A nanobody against a MerR family transcriptional regulator

The target is a MerR family transcriptional regulator from Streptosporangiales.

Target sequence: MSLPMDDEHAALFTVGQVADMLEVQQAFLRRIDTQQVVSPQRSAGGQRRYSRSEIGRIQQVVTMMDQGMTLPAIRHIIELQHQLAEITRERDELAARLAAHTRGSASDERAGEGGDESSR

Starting nanobody, numbered sequentially rather than by an antibody scheme: EVQLLESGGGEVQPGGSLRLSCAASGFAFEFHDVSWYRQAPGKQREWVSTIDFEGITKYAESVKGRFTISRDNAKNTLYLQMSSLRAEDTAVYYCAKEGRSSPFSKSPGRKTYWGQGTLVTVKP

This is the structural model for those sequences.
Amino acid sequence: MSLPMDDEHAALFTVGQVADMLEVQQAFLRRIDTQQVVSPQRSAGGQRRYSRSEIGRIQQVVTMMDQGMTLPAIRHIIELQHQLAEITRERDELAARLAAHTRGSASDERAGEGGDESSR
Amino acid sequence: EVQLLESGGGEVQPGGSLRLSCAASGFAFEFHDVSWYRQAPGKQREWVSTIDFEGITKYAESVKGRFTISRDNAKNTLYLQMSSLRAEDTAVYYCAKEGRSSPFSKSPGRKTYWGQGTLVTVKP
Repeated sequence: MSLPMDDEHAALFTVGQVADMLEVQQAFLRRIDTQQVVSPQRSAGGQRRYSRSEIGRIQQVVTMMDQGMTLPAIRHIIELQHQLAEITRERDELAARLAAHTRGSASDERAGEGGDESSR
Repeated sequence: EVQLLESGGGEVQPGGSLRLSCAASGFAFEFHDVSWYRQAPGKQREWVSTIDFEGITKYAESVKGRFTISRDNAKNTLYLQMSSLRAEDTAVYYCAKEGRSSPFSKSPGRKTYWGQGTLVTVKP
């Protein structure tokens, strides 16, 4: 584990550690990296390093394979999930901007009382 | 190795409630799906509920709305909250860690790990 605050994106775990945690073969982990299903970062020495987020993604891959899905299908699903997350993030950002603009406009209509503007 | 230790069983009246616990060790609990099964006298062991590593739950039809599965990854513990208990719920309840088939599994074949079980008796 890293610092007291756990960063789920910090690439801390080796192939061997992940294989032990998920009870899968290391060769499987290398194969899904090679086929670009889950591709971890590399250390300075070239060794694969996985984050907790990537370990969770690998477990999702294992579950999908148990359901009979092929690796190419799983890769496509993961790409679609990524695209959905990006679109959702962009929509949430725009919604927040719209809400802030609406508050700003309402505050302007209060005849210019400064200092306690609720819009930010 | 993999150890699963159930507790919380006992006798209850119809309509009563019990909470079962399962202390897990010997594996990375937070990354694995875990389940409850039960076995009534003279019957085959049957699946009751599963909670996956992300917290998504599934239930057998016979227990939906009455049983709630949960997990505490910090304590490596699986729970089953049972309410509105009926005589047909009388069984030995087992905590389970489901195995996986090869080729990507370290373990050969599908091997489910079981606890010793805890007896739940709902009085007629």

All structures and effects on binding described here are computed predictions, not measurements.

The first variant swaps the binder's Ala28 to Met and Glu30 to Ala, and is predicted to be a weaker binder than the starting sequence, which remains the parent. In CDR1, Ala28 rests on target Met21 and Glu30 forms a salt bridge with target Arg52. The variant cannot be placed reliably, so crowding and the lost charge are only possible causes.

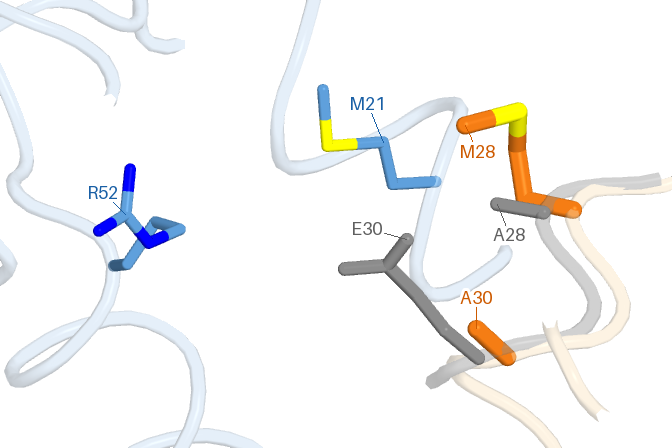
Ala28 to Met and Glu30 to Ala beside target Met21 and Arg52, with old side chains gray, new ones orange and target residues blue. These views use one predicted model apiece and draw its polar contacts as dashes; the text follows the consensus of the predictions, so the two can differ.

With Phe104 to Glu and Lys106 to His in CDR3, the nanobody is expected to bind far more loosely than the parent sequence. Phe104 lies against target Val24, Phe28, Val62 and Met65, while Lys106 pairs with target Asp20. No dependable binding geometry emerges, plausibly because the swaps bring a carboxylate to a hydrophobic patch and also give up a salt bridge.

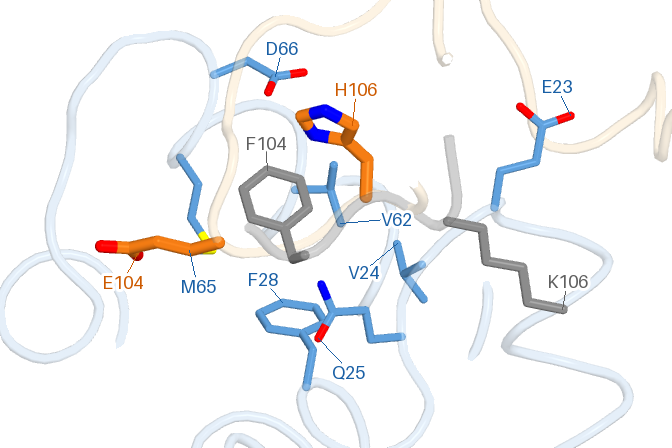
Phe104 to Glu and Lys106 to His, with target Glu23, Val24, Phe28, Val62 and Met65.

Swapping His32 to Met and Pro103 to Tyr is predicted to leave the nanobody less able to bind. In the parent, His32 hydrogen bonds to the backbone of target Met21, and the Pro103 backbone to target Gln25. Methionine lacks histidine's polar ring and tyrosine lacks proline's rigidity, but the variant's placement is too uncertain to show which matters.

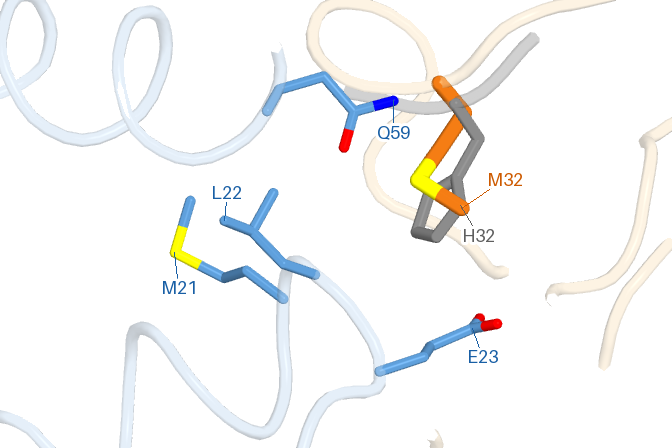
His32 to Met, with target Met21, Leu22, Glu23 and Gln59.

Under Glu54 to Leu and Ser107 to Tyr, modelled binding is essentially unaffected, and the parent is kept. In CDR2, leucine cannot make the hydrogen bond of Glu54 to target Gln60 and only grazes that residue. In CDR3, Tyr107 reaches target Glu23, where serine had no stable contact. Elsewhere, the binder's Phe31 backbone gains a hydrogen bond to target Gln59, and its Lys106 leaves target Ala19. Gains and losses may cancel.

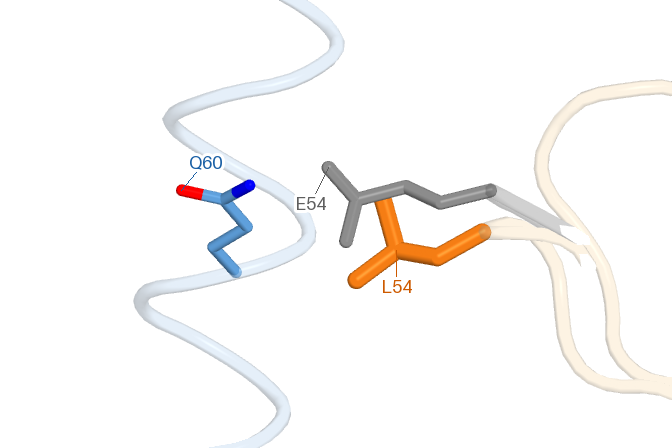
Glu54 to Leu beside target Gln60.

Relative to the parent sequence, Phe53 to Asp with Ser105 to Asn makes the computed interaction far weaker. Phe53 in CDR2 covers Gly56, Gln59 and Gln60 on a target helix, whereas Ser105 only skims the target. The variant has no trustworthy placement, but glycine leaves room on a helix for a flat ring, and a small, charged aspartate probably fills it poorly.

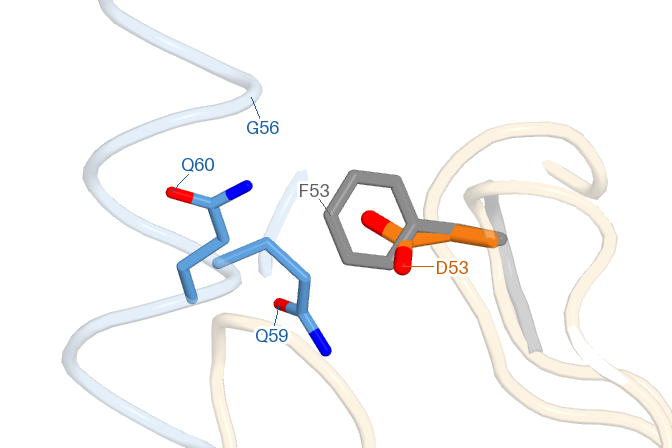
Phe53 to Asp, laid onto the parent's pose, with target Gly56, Gln59 and Gln60.

The variant with Glu54 to Asn and Ser107 to Tyr is predicted to be about as effective a binder as the parent, and is not adopted. Asn54 loses the hydrogen bond to target Gln60, Tyr107 meets target Glu23, and the shifts at binder Phe31 and Lys106 recur. That polar asparagine and nonpolar leucine fare alike suggests position 54 is tolerant.

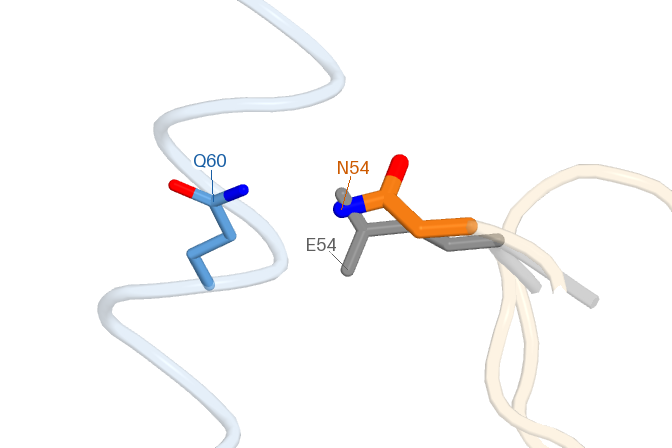
Glu54 to Asn beside target Gln60.

With Glu30 to Asp and Glu54 to Gln, the nanobody is expected to bind much like the parent sequence, which again stays. The shorter Asp30 loses the salt bridge to target Arg52, and Gln54 touches target Gln60 without a hydrogen bond. The new bond from the binder's Phe31 backbone to target Gln59 may compensate.

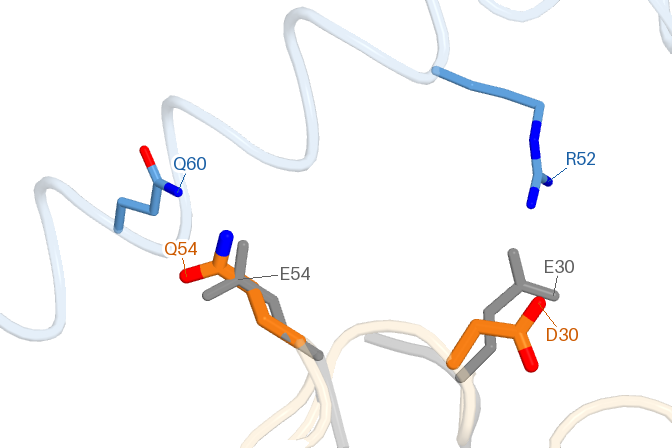
Glu30 to Asp and Glu54 to Gln, with target Arg52 and Gln60.

Swapping Phe53 to Leu and Phe104 to Leu is predicted to leave the nanobody far less able to bind. The parent's rings cover the target around Gly56 and Phe28 respectively, and without them no convincing complex forms. Hydrophobicity alone seems insufficient: at least one site probably needs the breadth of an aromatic ring.

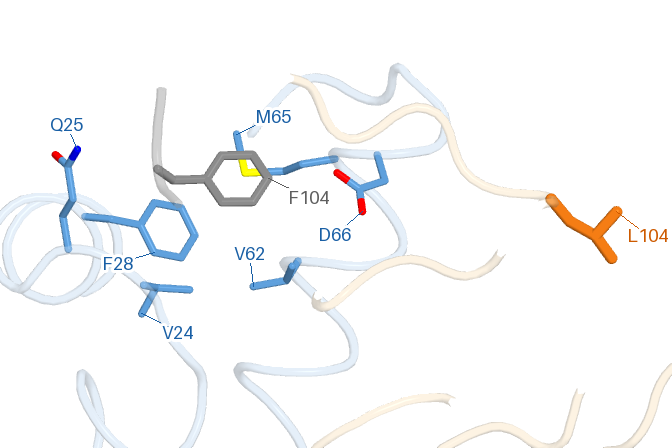
Phe104 to Leu, laid onto the parent's pose, with target Val24, Phe28, Val62 and Met65.

Under Phe31 to Trp and Ser107 to Tyr, modelled binding is better, and this variant becomes the parent sequence. Phe31 touched target Leu22 and Ile55; the larger indole keeps these and extends to Met21, Arg52 and Gly56. Tyr107 again lies against target Glu23, and binder Lys106 leaves target Ala19. Since the earlier Tyr107 variants brought no net gain, tryptophan is the likelier cause, though it is not tested alone.

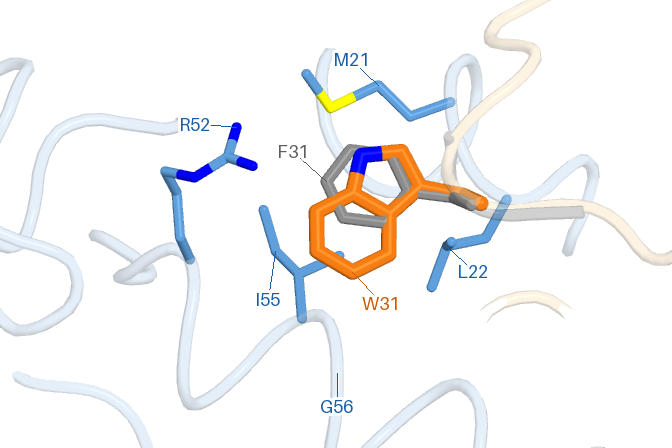
Phe31 to Trp, with target Met21, Leu22, Arg52, Ile55 and Gly56.

Relative to this new parent, Trp31 to Tyr with Arg100 to Gly makes the predicted interaction weaker. Tyr31 no longer reaches target Arg52 or Gly56. In CDR3, Arg100 had hydrogen bonded to the target's Leu22 backbone and Gln59 and leaned on its Val62, whereas glycine merely brushes target Asp66. Either loss of contact could be responsible.

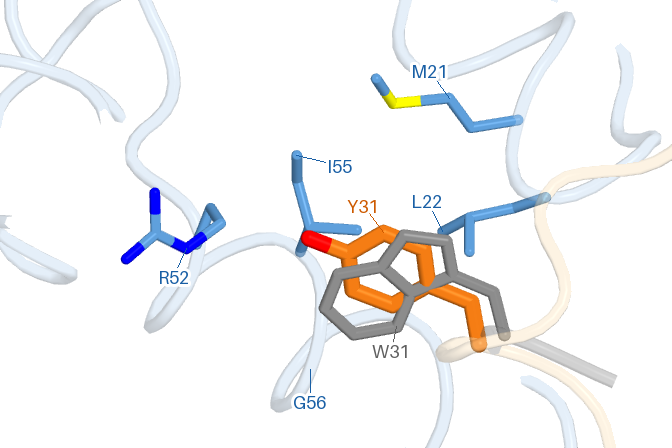
Trp31 to Tyr, with target Met21, Leu22, Arg52, Ile55 and Gly56.

The variant with Glu54 to Gln and Arg100 to Lys is predicted to be a stronger binder, and both swaps are carried forward. Lys100 gives up arginine's hydrogen bonds to lie along target Val62, Thr63 and Asp66, where a flexible, positive chain may suit the partly nonpolar, partly acidic surface. Gln54 still touches target Gln60 but loses the hydrogen bond. The binder also gains contacts from the Trp31 backbone to target Gln59, Phe104 to target Arg31, and Lys106 to target Ala19, so the benefit may be spread across the interface.

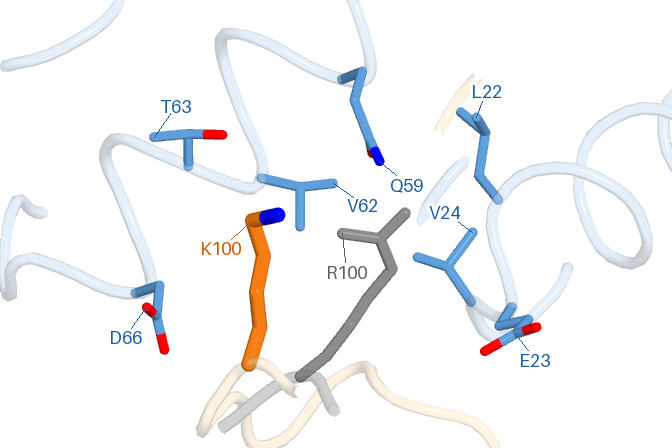
Arg100 to Lys, with target Leu22, Gln59, Val62, Thr63 and Asp66.

With Gly99 to Thr and Ser102 to Gly in CDR3, the nanobody is expected to bind more tightly, and becomes the parent sequence. Direct contacts explain little, since neither old residue engaged the target steadily and only Thr99 now grazes it, at Glu23. The loop may settle differently: Phe104 exchanges target Arg31 for Val62 and Asp66, and Tyr107 gains a hydrogen bond to target Glu23.

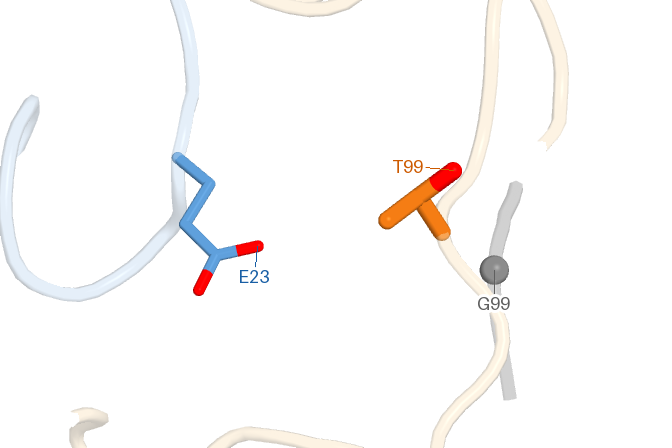
Gly99 to Thr beside target Glu23.

Swapping Trp31 to Phe and Arg110 to Lys is predicted to leave the nanobody less able to bind than its parent. The smaller ring withdraws from target Arg52 and Gly56, and Lys110, though still positive, loses the salt bridge Arg110 made with target Asp66. Binder Lys100 and Phe104 also slip from target Val62 and Asp66 respectively. Both swaps may contribute.

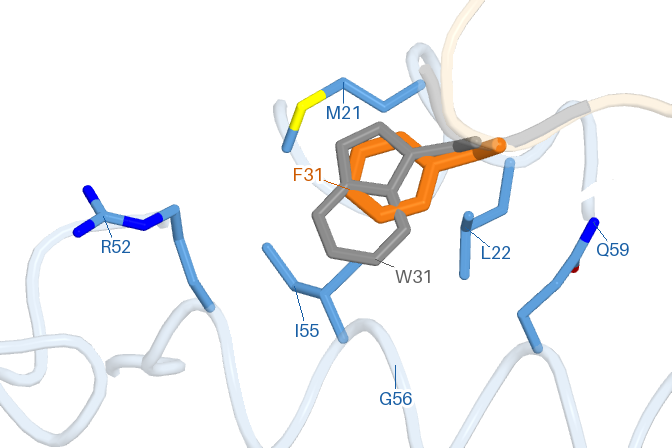
Trp31 to Phe, with target Met21, Leu22, Arg52, Ile55, Gly56 and Gln59.

Under Glu30 to Tyr and Lys100 to Leu, computed binding is worse. Tyr30 finds nothing to replace the salt bridge to target Arg52. Leu100 keeps target Val62 and Asp66 but loses Thr63, and offers the acid no countercharge. Asp30 lost the same bridge earlier without evident cost, so charge at these positions may matter more than that particular bond.

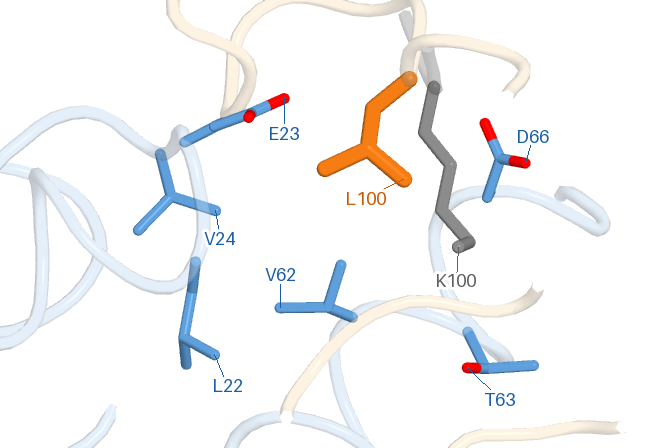
Lys100 to Leu, with target Val62, Thr63 and Asp66.

Relative to the parent sequence, Ala28 to Thr with Trp31 to Phe makes the modelled interaction weaker. Thr28 touches target Met21 just as alanine did, while Phe31 again falls short of target Arg52 and Gly56, which points toward the smaller ring as the cause.

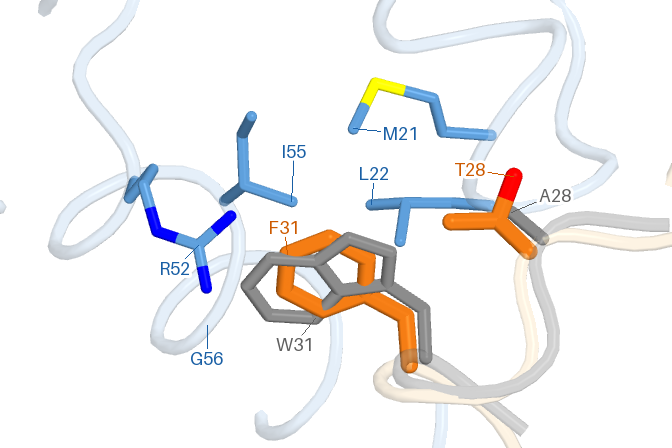
Ala28 to Thr and Trp31 to Phe, with target Met21, Leu22, Arg52, Ile55 and Gly56.

The variant with Trp31 to Phe and Lys97 to Asn is predicted to be a weaker binder than the parent. Here Phe31 keeps target Arg52 but misses Gly56. Target Glu23 loses both its salt bridge from Lys97 and its hydrogen bond from Tyr107. A regained bond from the binder's Pro103 backbone to target Gln25 apparently does not make up the difference.

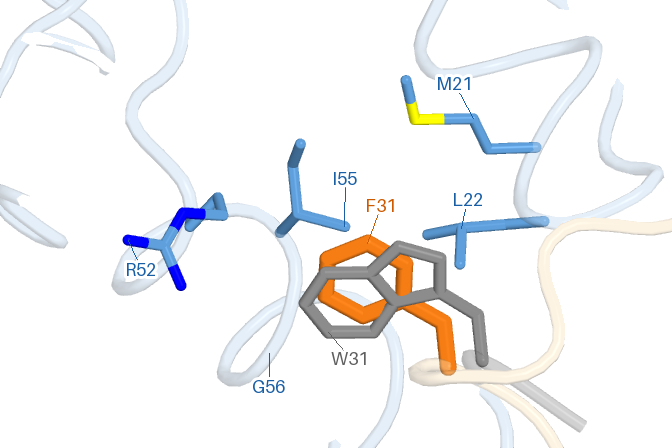
Trp31 to Phe, with target Met21, Leu22, Arg52, Ile55 and Gly56.

The best design therefore carries Phe31 to Trp, Glu54 to Gln, Gly99 to Thr, Arg100 to Lys, Ser102 to Gly and Ser107 to Tyr. It is predicted to bind far better than the start, with a confidently modelled interface.

Final sequence: EVQLLESGGGEVQPGGSLRLSCAASGFAFEWHDVSWYRQAPGKQREWVSTIDFQGITKYAESVKGRFTISRDNAKNTLYLQMSSLRAEDTAVYYCAKETKSGPFSKYPGRKTYWGQGTLVTVKP

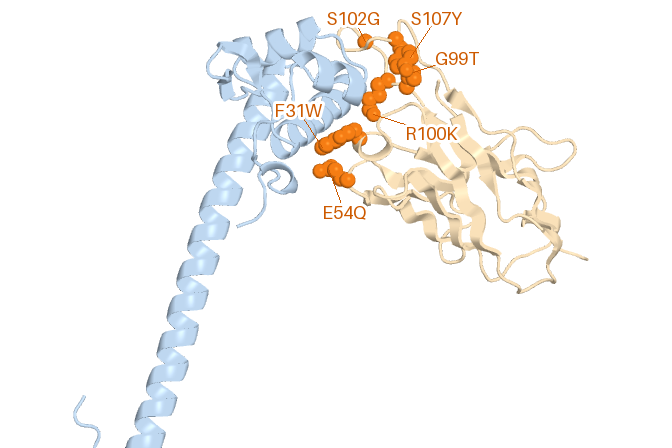
The final complex, with the target pale blue, the binder pale orange and side chains that differ from the start as orange spheres.

Against this target, the predictions favor a binder built on broad aromatic side chains: Trp31 spanning the target helices that bear Leu22 and Ile55, Phe53 against target Gln59 and Gln60, and Phe104 on target Phe28, Val62 and Met65. Around these they favor complementary charges, with binder Lys97 facing target Glu23, Lys106 facing Asp20, Lys100 and Arg110 facing Asp66, and an acid at position 30 near Arg52. Binder His32 and Tyr107 add hydrogen bonds, Thr99 with Gly102 may help shape CDR3, and position 54 appears forgiving.

Because every swap came paired with another, these individual roles remain inferences. The predictions nonetheless argue against a smaller ring at 31, acids or leucines replacing the rings at 53 and 104, and removing the positive side chains that face the target's acidic residues.